How does a small protein grip a surface that mixes exposed hydrophobic groups with charges? Covering nonpolar atoms is generally favorable, but any charge stripped of water along the way needs a partner. Our target, a thioredoxin domain-containing protein from Cytophagales, poses this problem with a tryptophan on a loop and a nearby helix rich in lysine.

Target sequence: MKKILFVLALLIGSFATQAQNFKTIKLADLEKIMEPKDDKIYVVNFWATWCRPCIKELPYFERLQKKYADKNVKVILLAVEDAEQKVKIFIKKKKIQSQVYLLTGAKVDKWVPKVDKDWDGAIPVTLFIDGKTKKREFHMGDLTEADLNKKVESIVKQTK

Starting binder, a helical miniprotein of 84 residues: FREYRERLEEQEERYGPYFREFMSRRVKGLSEEAKERLYLLFLDFAIYLEEFDDEELEELARSQFKEYMSEEEIEEFLEFIKEQ

Predicted structure:
Amino acid sequence: MKKILFVLALLIGSFATQAQNFKTIKLADLEKIMEPKDDKIYVVNFWATWCRPCIKELPYFERLQKKYADKNVKVILLAVEDAEQKVKIFIKKKKIQSQVYLLTGAKVDKWVPKVDKDWDGAIPVTLFIDGKTKKREFHMGDLTEADLNKKVESIVKQTK
Amino acid sequence: FREYRERLEEQEERYGPYFREFMSRRVKGLSEEAKERLYLLFLDFAIYLEEFDDEELEELARSQFKEYMSEEEIEEFLEFIKEQ
């Protein structure tokens, strides 16, 4: 009886992995993401579930993550909205596999300027960070899939 | 964040009178301040009416409205909004 429960618990464990790609973060965590201590290339997309152009481009980032997983590239989908449940429902619905963060507890006038001094908070935006060189590039507005891939390919080639 | 305000305004133009009617007739025991907060939550919820299926909408509603409405009132709201 008791040993059967342990076997079933191992089988159930595979279903629990659905929630592992979502984490609530604070401003200090965003600052760490923007100054990585490893050599990874970070592609940070700022989005929200209510943002139509953000949603249109999410598949581009999902395909990017798959395409460059073995090239030390990390895609982060950083949600900027106040309801955790909306984000959780959406990432389940769309089967999002990339890392999703939800920034909480930080006022817009405190965190937006830390990302880029010229940014007014409009989304989508994408921040590219080369962990090795510490170079940052900031893109305001949506991206075509072709332009997104071209940008990342350029960064990857520069770090060879 | 201007785009979010525009999304709420779209919902208010379409659903505002219906949400106010539902609140006045079906939701009891709220302060005026809580009514204002719930109204904004209804407008926010309406953004997702065409994106989410019925199960997703139920899950969202139970999460967003639990501090303001009973489960019975939430079920009534979900039926009400389907008719609109």

Every structure and binding effect here is computed, and none is measured. Each variant is made from the best design so far and compared with it.

We begin in the binder's first helix with glutamate 3 to glutamine. Glu3 only grazes the target's Trp50, Ala122 and Ile123. Modeling suggests that the binder gains affinity. Gln3 settles against Trp50 and Ala122 and hydrogen-bonds to the backbone of Ile123. A neutral amide is probably easier to bury here than a carboxylate, and it can donate hydrogen bonds as well as accept them. Gln3 is carried forward.

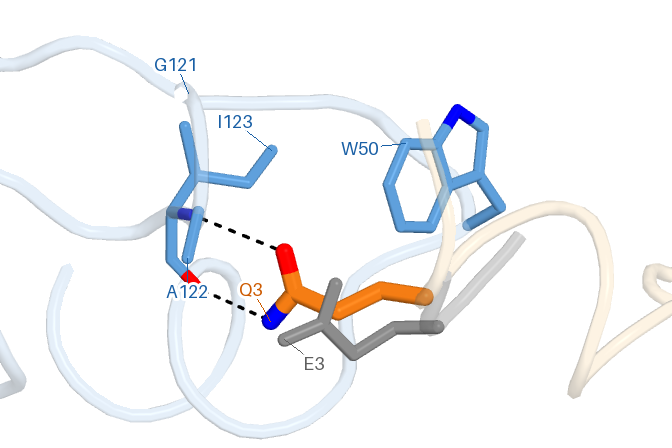
Glutamate 3 to glutamine near the target's Trp50, Ala122 and Ile123, with the old side chain gray, the new one orange and target residues blue. Dashes in these pictures mark polar contacts in a single prediction; only those that persist from model to model count as bonds in the text.

Let's talk about phenylalanine 1 to methionine together with tyrosine 4 to histidine. Phe1 lies against the target's Trp50, Val80, Val108 and Trp111, and Tyr4 also rests on Trp50. The pair is predicted to help binding. Both new residues touch Trp50, but position 1 loses its other partners, and the binder's Asp44 now sits near the like charge of the target's Asp82. These contacts do not explain the gain, and neither substitution can be credited alone. Both are kept.

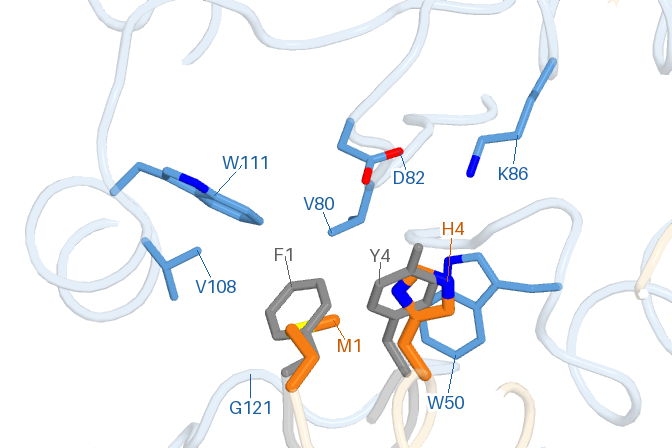
Phenylalanine 1 to methionine and tyrosine 4 to histidine, with the target's Trp50, Val80, Val108 and Trp111.

In the second helix, consider glutamate 51 to histidine. Glu51 leans on the target's Lys93, makes a backbone hydrogen bond to it, and forms a salt bridge with Lys94. The model's output is impaired binding. His51 hardly reaches Lys93, and the binder's Phe52 slips off that lysine too. A largely neutral ring is presumably a poor replacement for an acid beside two positive charges. Glu51 stays.

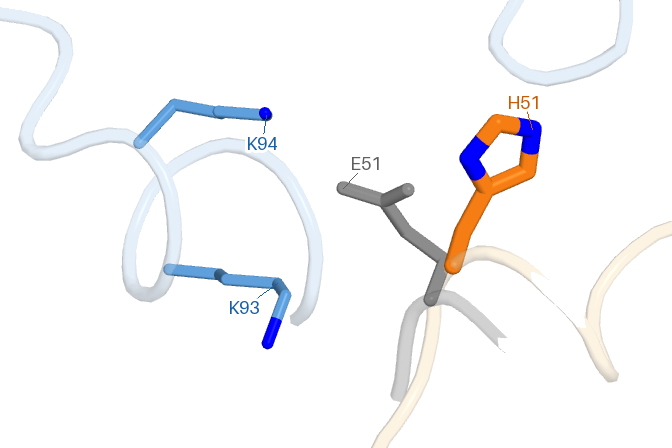
Glutamate 51 to histidine beside the target's Lys93 and Lys94.

The next variant changes glutamate 10 to tryptophan, in the first helix, where Glu10 forms a salt bridge with the target's Arg52. Against the best design so far, its predicted binding is judged far worse. Trp10 finds no lasting partner, and the variant is dropped. The missing bridge may contribute, but one substitution cannot separate the loss of the old side chain from the burden of the new.

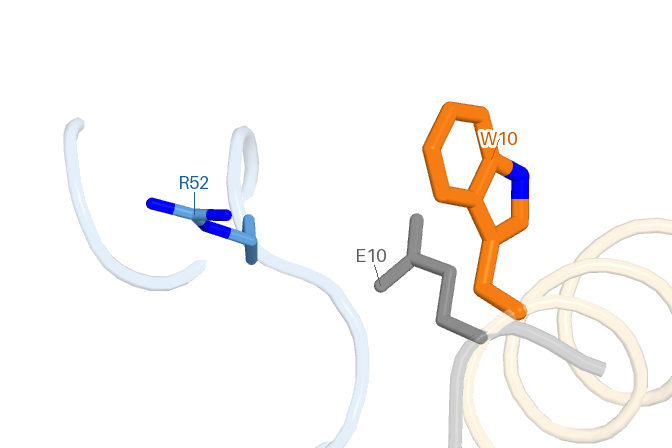
Glutamate 10 to tryptophan near the target's Arg52.

In the third helix, the binder's Leu60 rests on the target's Ile89. Following leucine 60 to arginine, the target is predicted to be bound far less well. The model cannot place this variant reliably, so we have no new contacts to read. Plausibly, a positive charge suits neither the nonpolar Ile89 nor the lysines around it. Leu60 remains.

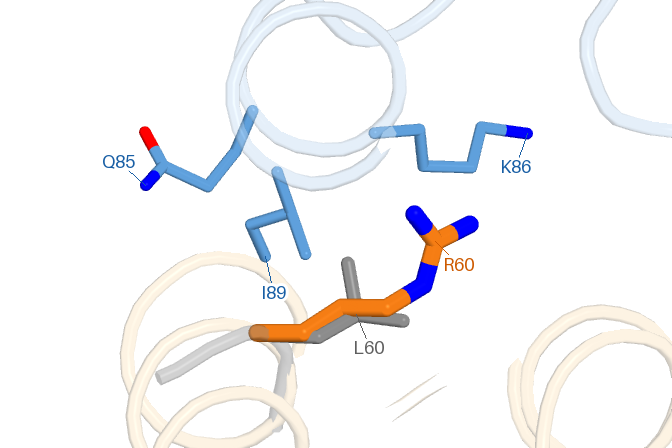
Leucine 60 to arginine, overlaid on the earlier design's pose, with the target's Gln85, Lys86 and Ile89.

Now take glutamate 10 to asparagine, again changing the partner of the target's Arg52. We would expect weaker binding than with the best design so far. Asn10 holds no steady contact and is not kept. Since asparagine is small, bulk cannot be the only thing that matters here.

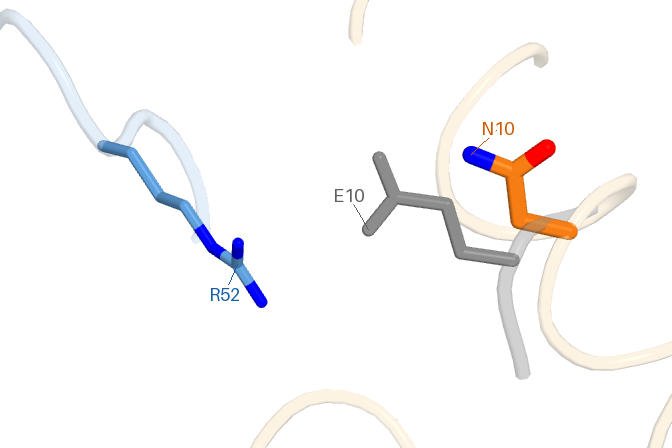
Glutamate 10 to asparagine near the target's Arg52.

The binder's Phe52, in the loop between its second and third helices, touches the target's Ile89, Phe90 and Lys93. Modeling suggests that changing phenylalanine 52 to tyrosine raises affinity. Tyr52 keeps Ile89 and Lys93, gives up Phe90 and shows no new hydrogen bond, so the contacts offer no clear cause. Perhaps a ring with a polar tip suits a partly exposed position. Tyr52 joins the design.

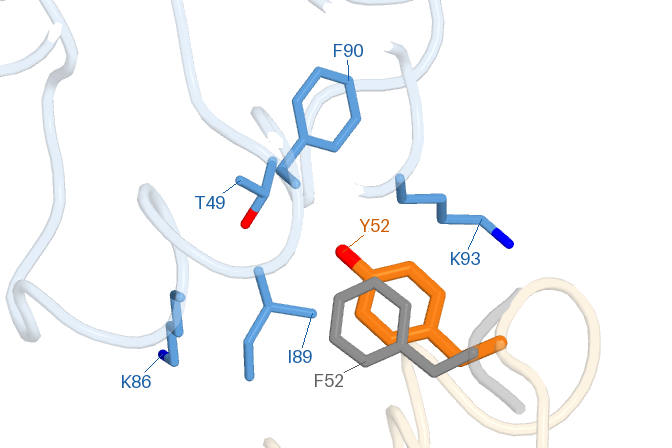
Phenylalanine 52 to tyrosine, with the target's Ile89, Phe90 and Lys93.

Let's turn to arginine 7 to leucine combined with tyrosine 52 to asparagine. The binder's Arg7 hydrogen-bonds to the backbone of the target's Trp50 and lies against its Arg52 despite their like charges, while the binder's Tyr52 covers Ile89 and Lys93. This pair is predicted to hurt binding greatly. Leu7 touches Trp50 without the hydrogen bond, and Asn52 loses steady contact. The binder's Glu10 salt bridge and Glu51 backbone bond also disappear. Both ends of the interface seem disturbed, but we cannot divide the blame. Neither change is kept.

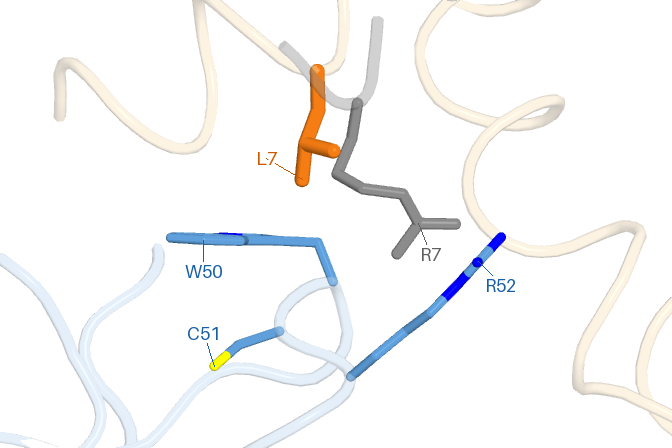
Arginine 7 to leucine, with the target's Trp50, Cys51 and Arg52.

Another variant pairs histidine 4 to methionine with glutamate 10 to aspartate. His4 touches the target's Trp50, and Glu10 bridges to its Arg52. The computed result is poorer binding. Met4 still meets Trp50, whereas Asp10 has no stable partner and the binder's Glu50 takes up Arg52 instead. Aspartate may be too short to reach, although either substitution could cause the decline. Both are discarded.

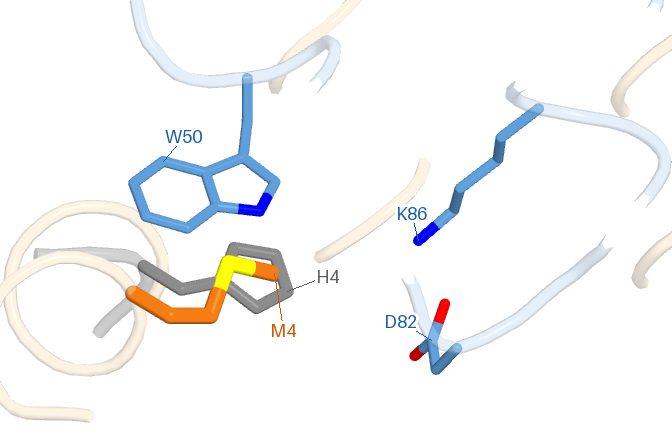
Histidine 4 to methionine, with the target's Trp50, Asp82 and Lys86.

Glutamate 59 to aspartate shortens an acid in the third helix, one that hydrogen-bonds to the target's Gln85 and touches Ile89. Predicted binding is judged about equivalent. Asp59 preserves both interactions, which suggests that either length will serve. With no clear gain, Glu59 stays.

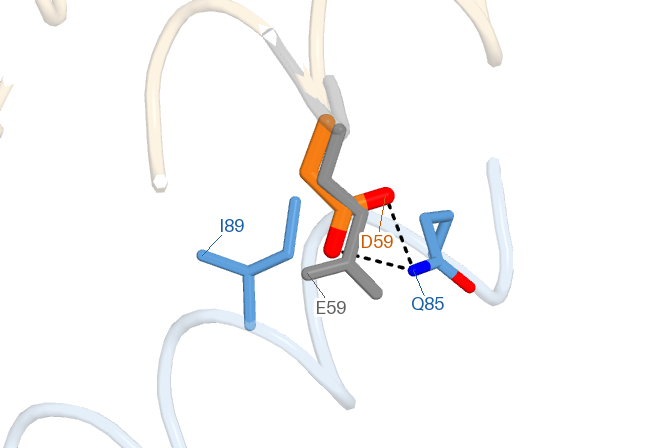
Glutamate 59 to aspartate beside the target's Gln85 and Ile89.

Next come methionine 1 to tryptophan and isoleucine 47 to alanine. In the current model Met1 touches the target's Trp50 and Ile123, and Ile47 meets Trp50 from the second helix. Following these substitutions, the target is expected to be bound much more weakly. Trp1 moves to the target's Val80, Val108, Trp111 and Val112, Ala47 loses touch, and the binder's Glu10 bridge breaks. Both positions have left Trp50, and the new hydrophobic contacts apparently fail to compensate, though neither change is isolated. Met1 and Ile47 remain.

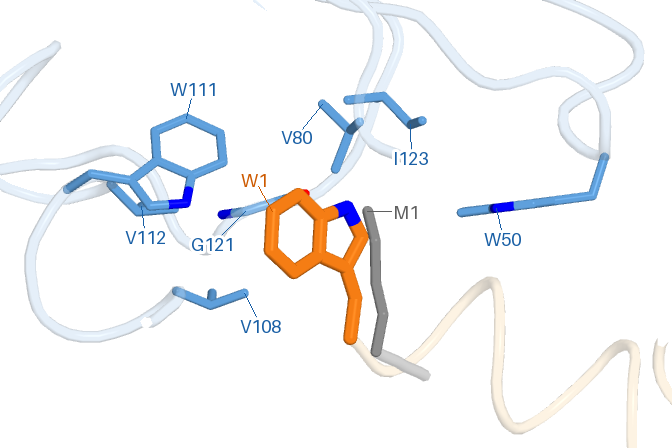
Methionine 1 to tryptophan, with the target's Trp50, Val80, Val108, Trp111, Val112 and Ile123.

Aspartate 44 to glutamine, in the second helix, alters a residue with mixed surroundings: Asp44 forms a salt bridge with the target's Lys86 but lies near its Asp82. We would expect this variant to bind more weakly. Gln44 escapes the repulsion and keeps a hydrogen bond to Lys86. The aspartate's fit with that lysine seems worth the awkward neighbor, and Asp44 is retained.

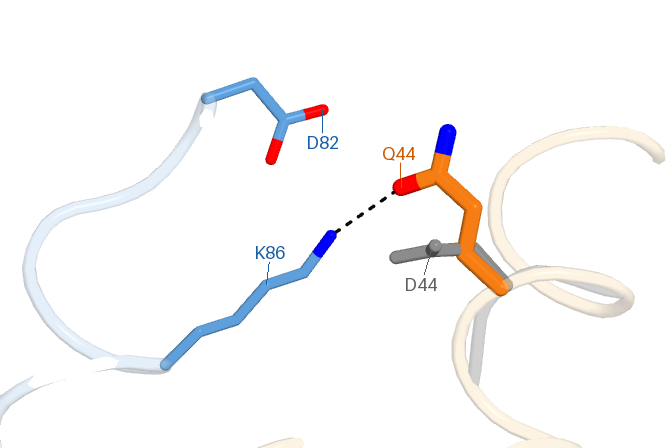
Aspartate 44 to glutamine near the target's Asp82 and Lys86.

One helical turn along, the binder's Tyr48 hydrogen-bonds to the target's Thr49 and lies against both Thr49 and Lys86. Modeling suggests that with tyrosine 48 to histidine, affinity is roughly retained. His48 keeps only the packing on Thr49. Meanwhile the binder's Gln64 reaches Lys86 and its Asp44 is no longer close to the target's Asp82, shifts that may offset the losses. The design keeps Tyr48.

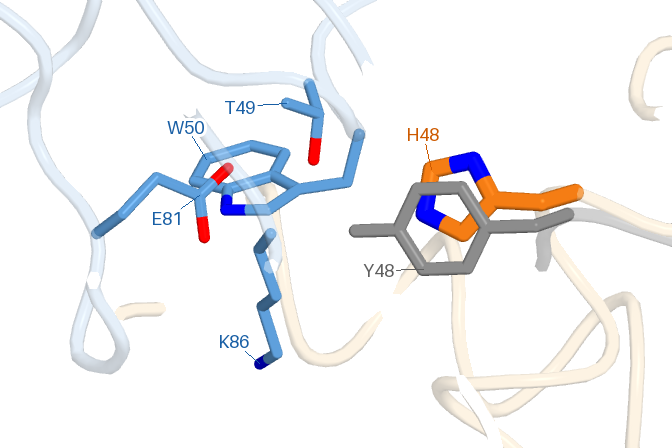
Tyrosine 48 to histidine, with the target's Thr49, Trp50 and Lys86.

Let's look at glutamate 56 to arginine, in the third helix. Glu56 rests on the target's Ile89 and Lys93 and forms a salt bridge with that lysine. The substitution is predicted to hurt binding badly. Arg56 still touches Ile89 but loses Lys93 entirely. Reversing the charge likely turns attraction into repulsion along this basic helix, so Glu56 stays.

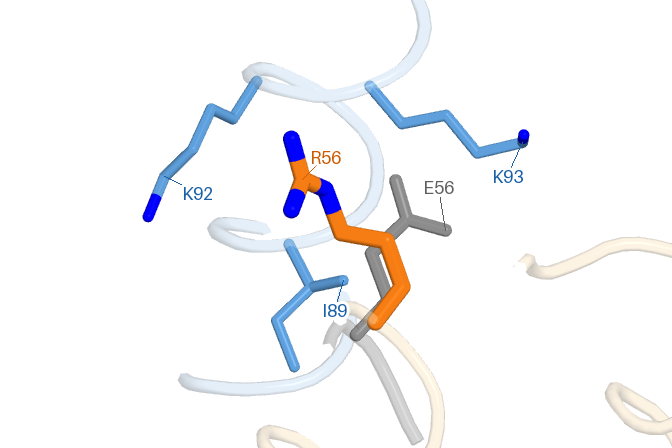
Glutamate 56 to arginine, with the target's Ile89, Lys92 and Lys93.

Glutamate 10 to histidine returns us to the salt bridge with the target's Arg52. The model reports essentially unaltered binding. Yet His10 has no steady contact, just like the other replacements here. The bridge is therefore apparently dispensable, and its loss cannot fully account for the earlier declines. The contacts do not reveal why histidine is tolerated. Glu10 is retained.

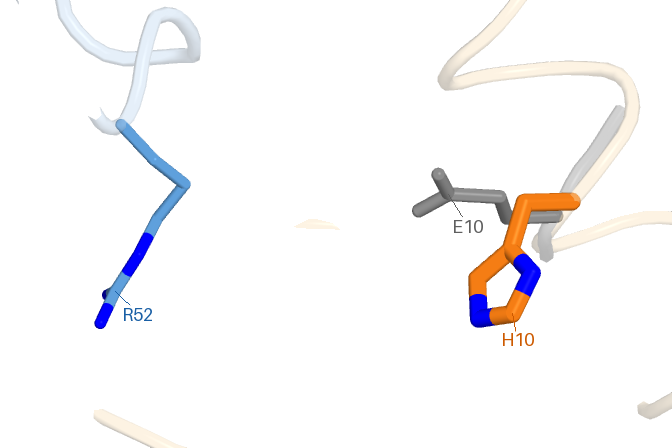
Glutamate 10 to histidine near the target's Arg52.

Consider glutamine 3 to asparagine along with aspartate 53 to glutamine. Gln3 touches the target's Trp50 and Ala122 and bonds to the Ile123 backbone, while Asp53, in a binder loop, only brushes Lys93. Compared with the best design so far, predicted binding is judged worse. Asn3 keeps Trp50 and the hydrogen bond but loses Ala122, and Gln53 remains marginal. The shorter amide may fit less snugly, or removing an acid near the target's lysines may matter. Neither substitution is adopted.

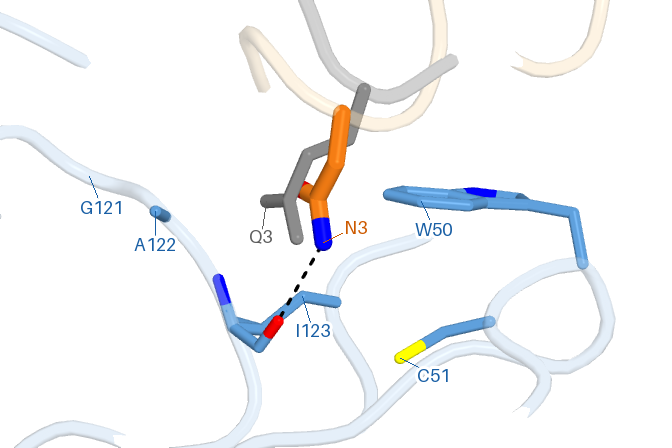
Glutamine 3 to asparagine, with the target's Trp50, Ala122 and Ile123.

Glutamate 10 to tryptophan now recurs in a binder that carries Tyr52, with Glu10 still bridging to the target's Arg52. The target is predicted to be bound less well, though the drop is smaller than before. Trp10 again makes no lasting contact and is discarded. The direction repeats in both backgrounds, so we can trust it more than the size.

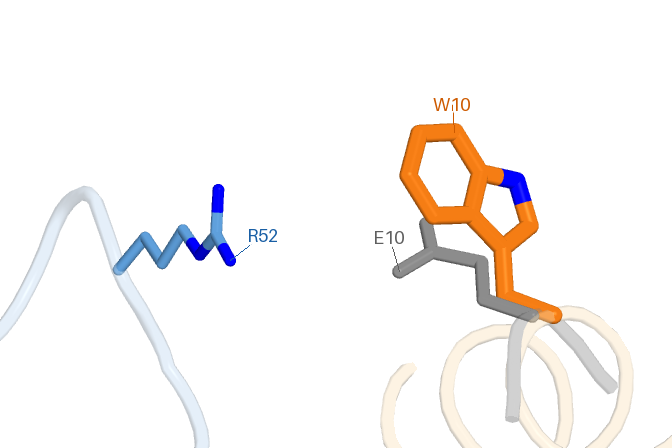
Glutamate 10 to tryptophan alongside the target's Arg52.

Aspartate 44 to glutamate lengthens the acid that pairs with the target's Lys86 near Asp82. Here we would expect weaker binding. Glu44 keeps both the salt bridge and the like-charged neighbor, so charge alone does not explain the result. Glutamine and glutamate are each one carbon longer than aspartate, which suggests that a short side chain fits best. Asp44 stays.

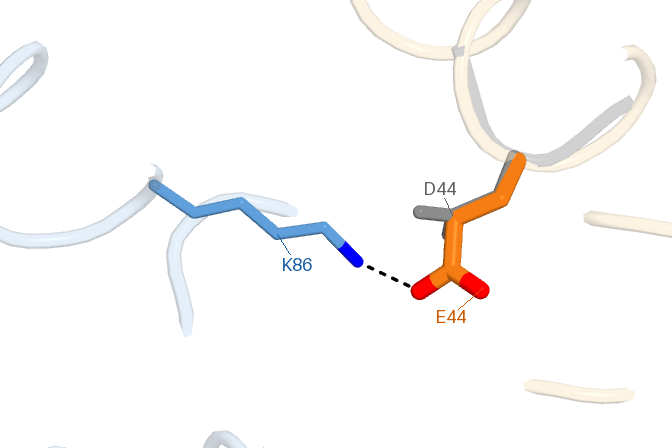
Aspartate 44 to glutamate beside the target's Lys86.

The best design overall carries phenylalanine 1 to methionine, glutamate 3 to glutamine, tyrosine 4 to histidine and phenylalanine 52 to tyrosine. It is predicted to bind far better than the starting design, and its interface is modeled with confidence.

Final binder sequence: MRQHRERLEEQEERYGPYFREFMSRRVKGLSEEAKERLYLLFLDFAIYLEEYDDEELEELARSQFKEYMSEEEIEEFLEFIKEQ

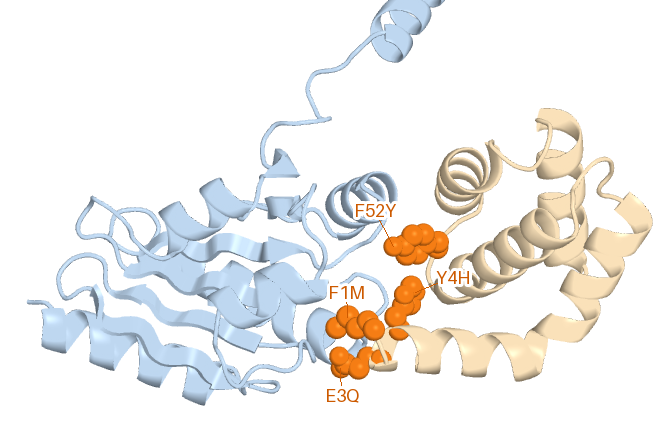
The final complex, with the target pale blue, the binder pale orange and the side chains that differ from the start as orange spheres.

What does this target want? The predictions favor a binder that holds two regions. Around the target's Trp50, they favor packing from the binder's Met1, His4 and Ile47, a backbone hydrogen bond from Arg7, and a neutral glutamine at position 3 that reaches the target's Ala122 and the Ile123 backbone. Of these, only position 3 is tested alone. Along the target's lysine-rich helix, they favor nonpolar Leu60 and aromatic Tyr52 over Ile89, a short acid at binder position 44 for Lys86, and glutamates at binder positions 51 and 56 near Lys93.

The predictions leave some freedom, accepting histidine at binder positions 10 and 48 and aspartate at 59. They disfavor arginine at 56 or 60, histidine at 51, longer side chains at 44, and tryptophan or asparagine at 10. They also argue against trading coverage of the target's Trp50 for hydrophobic contacts farther away.